The target is an ACT domain-containing protein from Gottschalkiaceae bacterium SANA.

Target sequence: MQTIYARLDKGMDSFIRVTSTLRRREFEITGMNLQAVTSGEGSHEMHIQLQGTHPETAERAMQQLEKLVDVTSIQLLKEEV

Starting nanobody, numbered sequentially rather than by an antibody scheme: QVQLQESGGGLVQAGDSLRLSCTTSGSTFIVYAVGWFRQAPGEEREFGASIRLSGVAKYADSVKGRFTISRDNAKNTVYLQMNSLKAEDTAVYYCAARLSASGWDSGRYDYWGQGTQVTVSS

Nothing here has been assayed: all structures and effects on binding are a model's predictions.

## Round 1: S54Y

S54Y, in the nanobody's CDR2, is computed to be unfavorable. Ser54 lies against the target's Glu56 and Glu59, hydrogen bonding to Glu59 through both backbone and side chain. Tyrosine still touches Glu59 but loses the rest, suggesting that the ring is too bulky here. New CDR3 contacts do not compensate, and the starting design remains the incumbent, the best design so far.

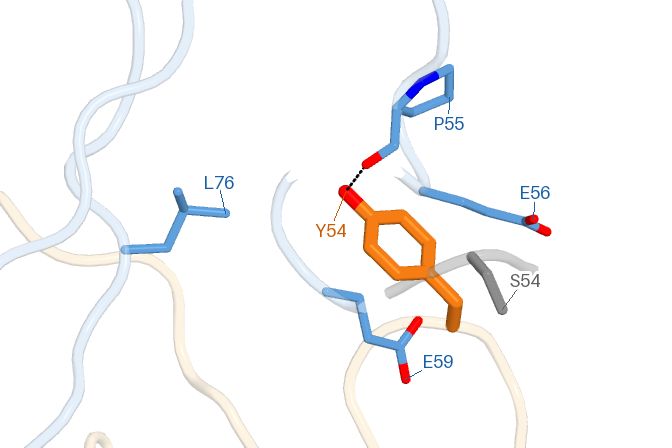
S54Y beside target Glu56 and Glu59, with the old side chain gray, the new one orange and target residues blue. Throughout, dashed lines are the polar contacts of just the one model drawn; some don't hold up in repeat predictions, and the text doesn't count them.

## Round 2: L53D

With L53D in CDR2, predicted affinity is far lower. Leu53 nestles among the target's Pro55, Ala58, Glu59 and Leu76, whereas the aspartate variant cannot be placed reliably on the target. A negative charge probably suits neither this largely nonpolar patch nor the neighboring glutamate.

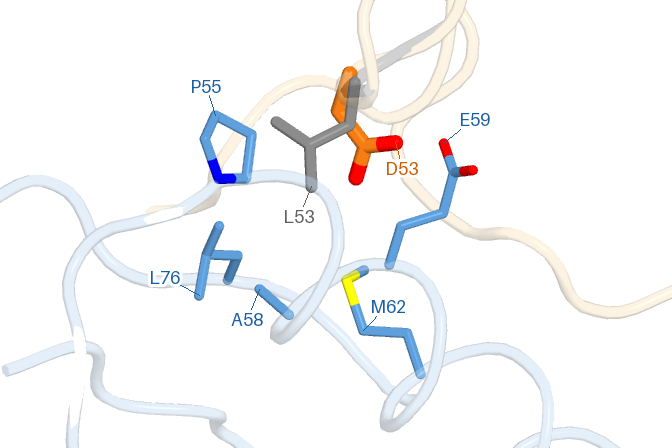
L53D laid onto the earlier design's pose, near target Pro55, Ala58, Glu59 and Leu76.

## Round 3: Y32R

The CDR1 edit Y32R gives a much poorer predicted binder. Tyr32 rests on Glu59 and Met62 of the target's helix and hydrogen bonds to Glu59 and Gln63. Arginine might seem a natural partner for glutamate, yet no dependable binding arrangement emerges. Its flexible, charged chain may be a poor substitute for a flat ring.

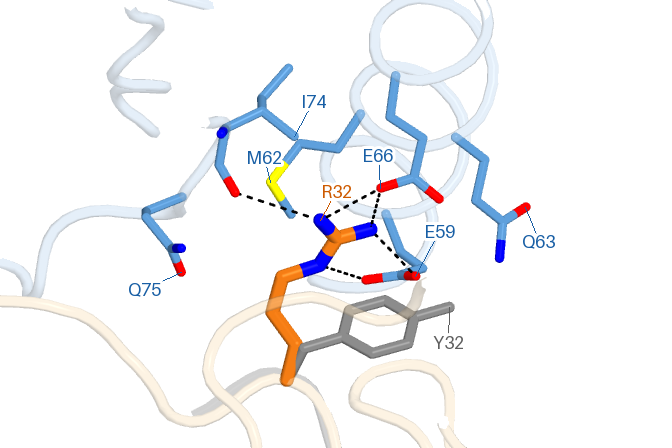
Y32R with target Glu59, Met62 and Gln63.

## Round 4: I30L

I30L, also in CDR1, leaves predicted affinity about the same and is not kept. Ile30 packs along the target's Leu76, Leu77 and Lys78. Leucine gives up that packing but retains the backbone hydrogen bond with Leu76, while nanobody Asn76 and Ser102 pick up contacts. The changes may simply offset one another.

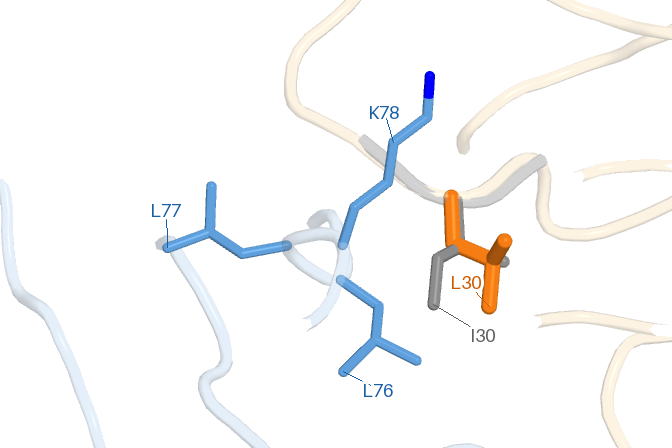
I30L alongside target Leu76, Leu77 and Lys78.

## Round 5: S54A/W104G

S54A/W104G, spanning CDR2 and CDR3, is computed to be favorable and becomes the incumbent. Ala54 lacks serine's side-chain hydrogen bond to target Glu59, but preserves the backbone bond and the packing against Glu56 and Glu59.

Trp104 has no lasting contact with the target, whereas the Gly104 backbone bonds to target Glu66. Nearby, nanobody Ser100 meets target Ser73, and Ala101 gains packing and a backbone hydrogen bond with target Ile74. Removing the large ring may let CDR3 settle closer, although neither edit is tested alone, so the credit belongs to the pair.

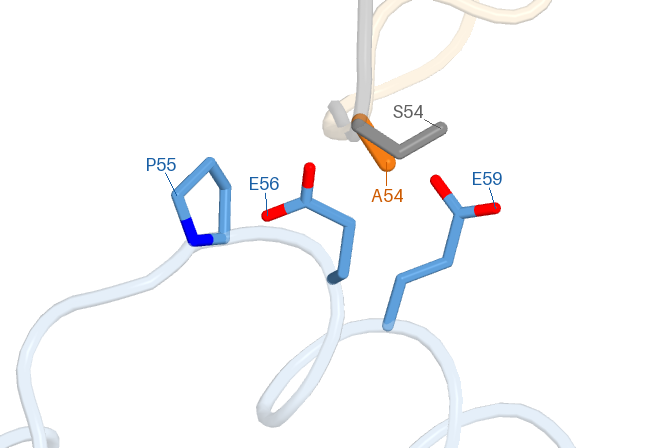
S54A near target Pro55, Glu56 and Glu59.

## Round 6: I30Y/A54R

Combining edits in CDR1 and CDR2, I30Y/A54R is a poorer predicted binder than the incumbent. Tyr30 reproduces isoleucine's contacts, and Arg54 even adds a hydrogen bond to target Gln63. The losses fall elsewhere: nanobody Arg52 and Leu53 stop packing against target Glu59 and Leu76, respectively, and Gly104 loses its bond to Glu66. Either larger side chain could be displacing its neighbors.

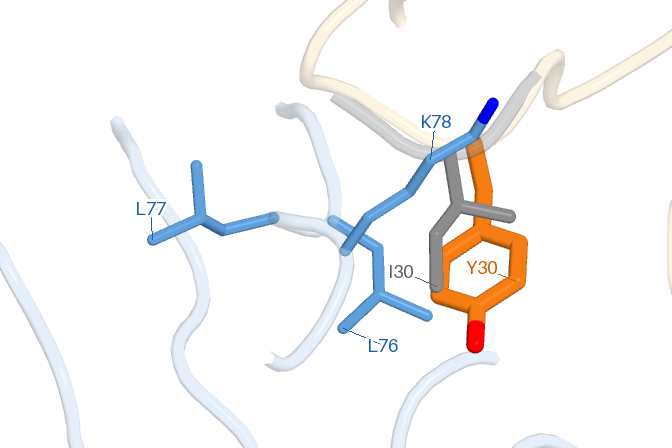
I30Y next to target Leu76, Leu77 and Lys78.

## Round 7: R52A

R52A in CDR2 is computed to be strongly unfavorable. Arg52 leans on target Glu59 and forms a salt bridge with it, while the short, uncharged alanine hardly reaches it. CDR3 also loses contacts with target Ser73 and Glu66, which suggests that the charge pair helps position the whole nanobody.

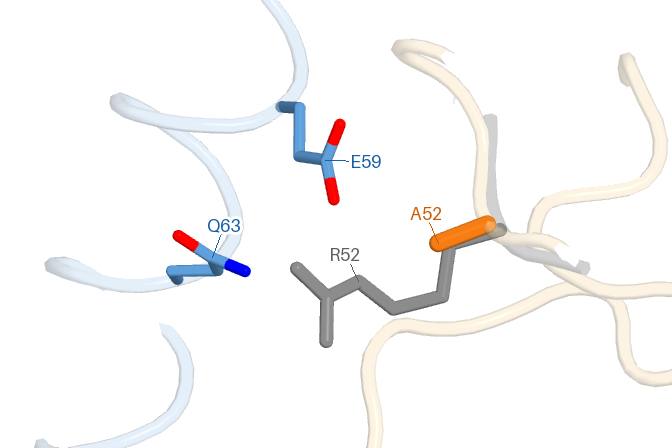
R52A with target Glu59 and Gln63.

## Round 8: S102T

The CDR3 edit S102T is computed to be roughly neutral, so the incumbent stands. Ser102 hydrogen bonds to the backbone of target Ser73; threonine only grazes that region, and some packing by nanobody Leu53, Ser100 and Ala101 disappears. The contacts do not explain why these losses cost so little.

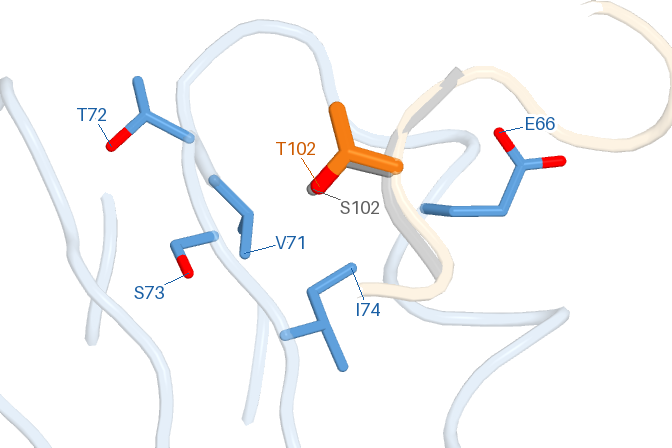
S102T among target Glu66, Thr72, Ser73 and Ile74.

## Round 9: Y32F

Predicted affinity is lower with Y32F, which removes a hydroxyl from CDR1. Both rings lie against target Glu59 and Met62, so the contacts offer no direct explanation. Tyr32 does form hydrogen bonds in the starting design, hinting that its hydroxyl is useful even though the incumbent's model does not show them.

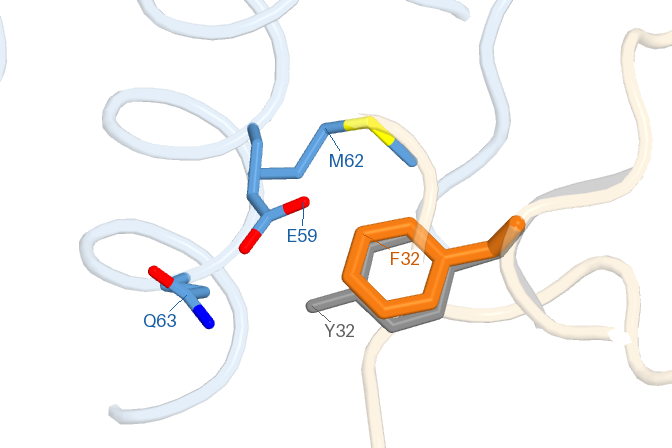
Y32F beside target Glu59, Met62 and Gln63.

## Round 10: L53V

L53V shortens a CDR2 side chain and yields a poorer predicted binder. Valine still touches target Glu59, but loses leucine's backbone hydrogen bond to it and no longer reaches Pro55 or Leu76. Taken with the aspartate result, this suggests that the position needs length as well as nonpolar character.

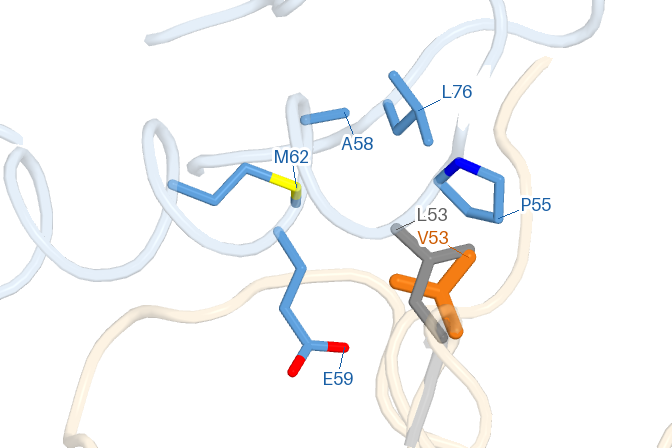
L53V among target Pro55, Glu59, Met62 and Leu76.

## Round 11: I30V

I30V shortens a CDR1 side chain, and predicted affinity is higher, making this the new incumbent. Valine retains the backbone hydrogen bond with target Leu76 and the packing against Leu76 and Lys78, giving up only Leu77. No new contact explains the gain. A compact, beta-branched residue may suit the extended backbone while being easier to accommodate.

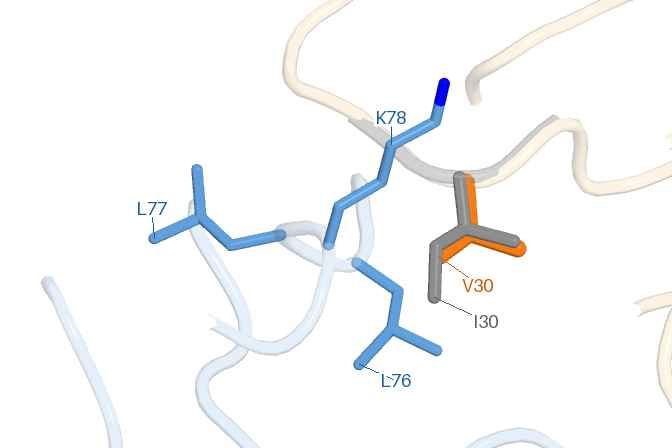
I30V alongside target Leu76, Leu77 and Lys78.

## Round 12: T28I

With T28I in CDR1, predicted affinity is essentially unchanged, and the edit is not carried forward. Isoleucine preserves threonine's backbone hydrogen bond with target Lys78 and adds nonpolar contact with Leu77. This position seems to contribute mainly through its backbone.

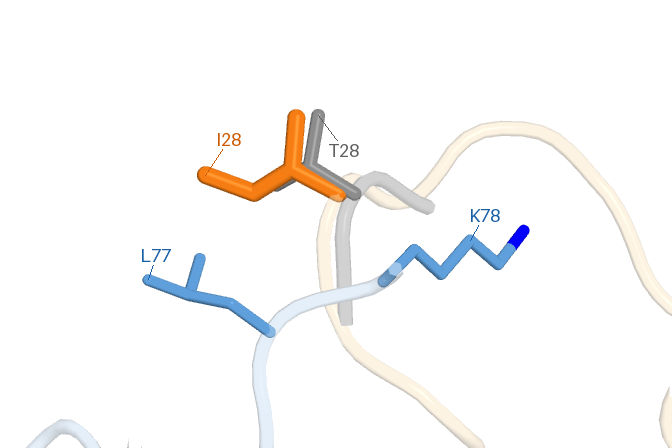
T28I near target Leu77 and Lys78.

## Round 13: L99D

L99D, in CDR3, is computed to be unfavorable. Leu99 rests against target Gln75. Aspartate maintains that contact and adds a hydrogen bond, but nanobody Ser100 loses its packing with target Ser73. The new bond may not repay the cost of drawing a charged group out of water.

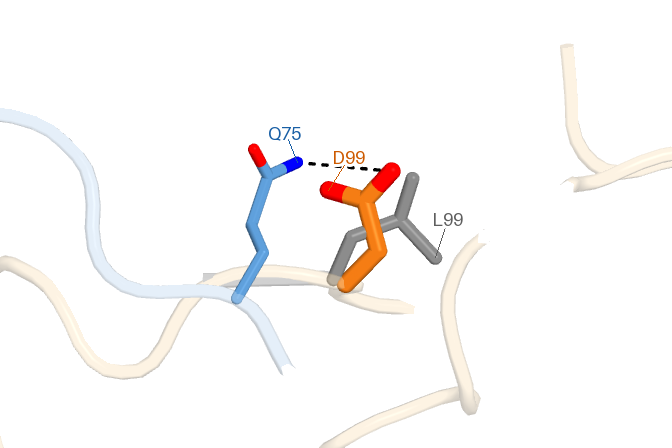
L99D beside target Gln75.

## Round 14: A54K

The CDR2 variant A54K is a far poorer predicted binder. Although target Glu56 and Glu59 are close by, lysine forms no salt bridge and loses alanine's contact with Glu56. Nanobody Arg52 and Leu53 lose packing too, much as in the variant carrying Arg54. Size appears to matter more here than complementary charge.

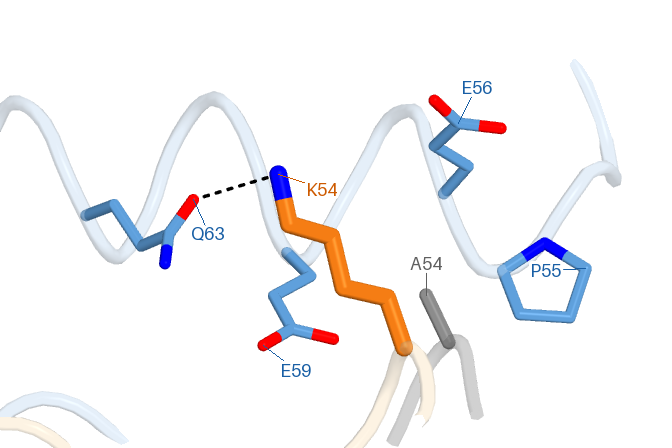
A54K with target Pro55, Glu56, Glu59 and Gln63.

## Round 15: V31P

V31P in CDR1 gives a better predicted binder, which takes over as the incumbent. Neither valine nor proline makes sustained contact with the target, but the adjacent Tyr32 regains its hydrogen bond to target Gln63. Proline restricts backbone rotation and may hold the loop in a shape that presents the tyrosine well.

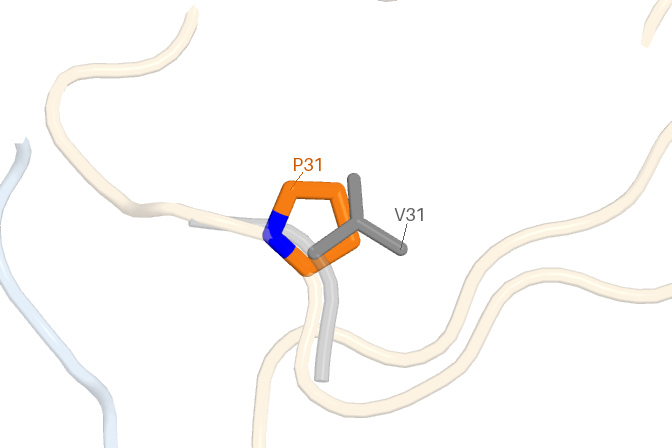
V31P, with no target residue close enough to be drawn.

## Round 16: V56A

V56A in CDR2 makes little difference to predicted affinity and is left out. The nanobody's Val56 only brushes target Glu59, and alanine has no persistent contact. A side chain this peripheral probably has little to lose by being trimmed.

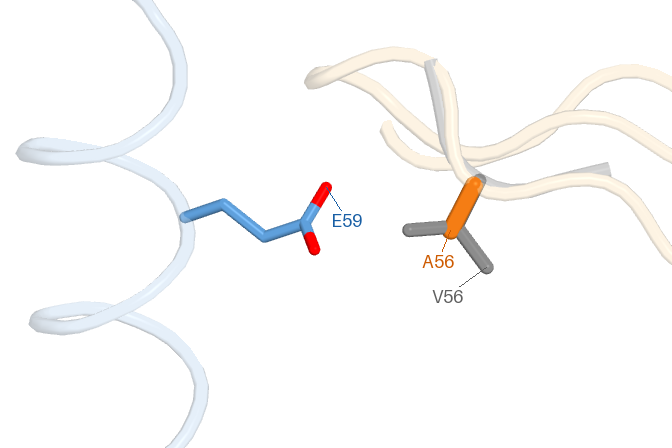
V56A with target Glu59.

## Round 17: A101F

Predicted affinity is much lower with the CDR3 edit A101F. Ala101 fits against target Met62 and Ile74 and shares a backbone hydrogen bond with Ile74. Phenylalanine keeps these contacts and extends to Gln63 and Glu66. However, nanobody Tyr32 leaves Met62 and switches its hydrogen bond from Gln63 to Glu59, while Arg52 loses its packing on that glutamate. The added ring seems to compete with Tyr32 for room on the helix.

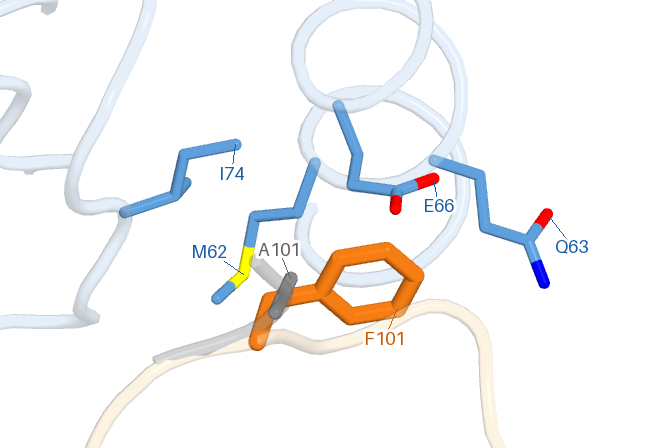
A101F among target Met62, Gln63, Glu66 and Ile74.

## Round 18: S100H/A101I

The CDR3 pair S100H/A101I is computed to be unfavorable. His100 reaches target Gln75 but lacks serine's hydrogen bond to the Ile74 backbone, and Ile101 spreads onto target Gln63 and Glu66. Nanobody Tyr32 again trades Gln63 for Glu59, and Ser102 and Gly104 lose their hydrogen bonds. The resemblance to A101F suggests crowding, though the two edits cannot be separated.

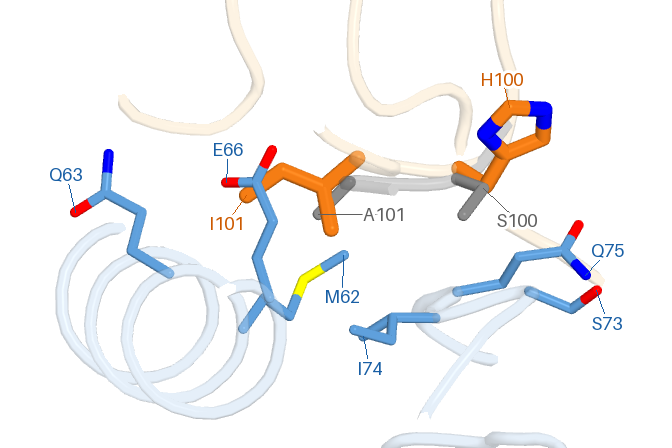
S100H/A101I with target Met62, Gln63, Glu66, Ser73, Ile74 and Gln75.

## The final design

The best design overall carries I30V/V31P/S54A/W104G. Its predicted affinity is far higher than that of the starting nanobody, and its interface is modelled with confidence.

Final sequence: QVQLQESGGGLVQAGDSLRLSCTTSGSTFVPYAVGWFRQAPGEEREFGASIRLAGVAKYADSVKGRFTISRDNAKNTVYLQMNSLKAEDTAVYYCAARLSASGGDSGRYDYWGQGTQVTVSS

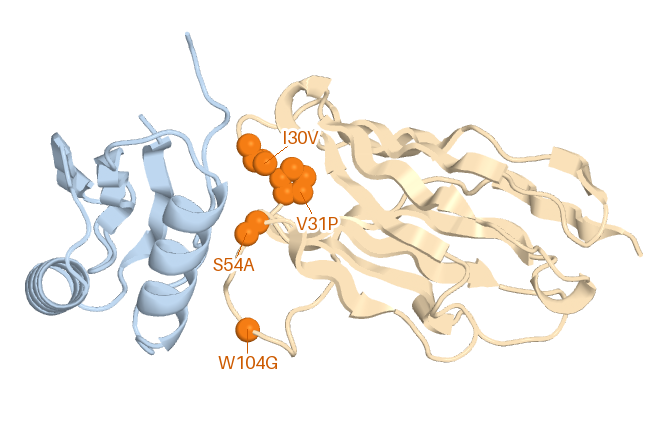
The final complex, with the target pale blue, the nanobody pale orange and side chains that differ from the start as orange spheres.

The predictions favor a binder that engages both the target's helix around Glu59 and its extended stretch from Ser73 to Lys78. Along that stretch, nanobody positions 27, 28, 30 and 101 supply backbone hydrogen bonds, with packing from Phe29, which is never varied, and Leu99. Valine does best of the residues tried at position 30, and leucine is preferred to aspartate at 99.

Against the helix, the predictions favor arginine at nanobody position 52 for the salt bridge, a nonpolar side chain with leucine's reach at 53, and tyrosine at 32, apparently helped by proline at 31. Small residues suit 54 and 101, and glycine at 104 is favored in combination with Ala54.

The edits to avoid are those that remove the salt bridge or the tyrosine hydroxyl, shorten Leu53 or make it acidic, or put bulk at 54 or 101. On this target, a larger side chain can add contacts of its own and still lower predicted affinity, seemingly by disturbing those of its neighbors.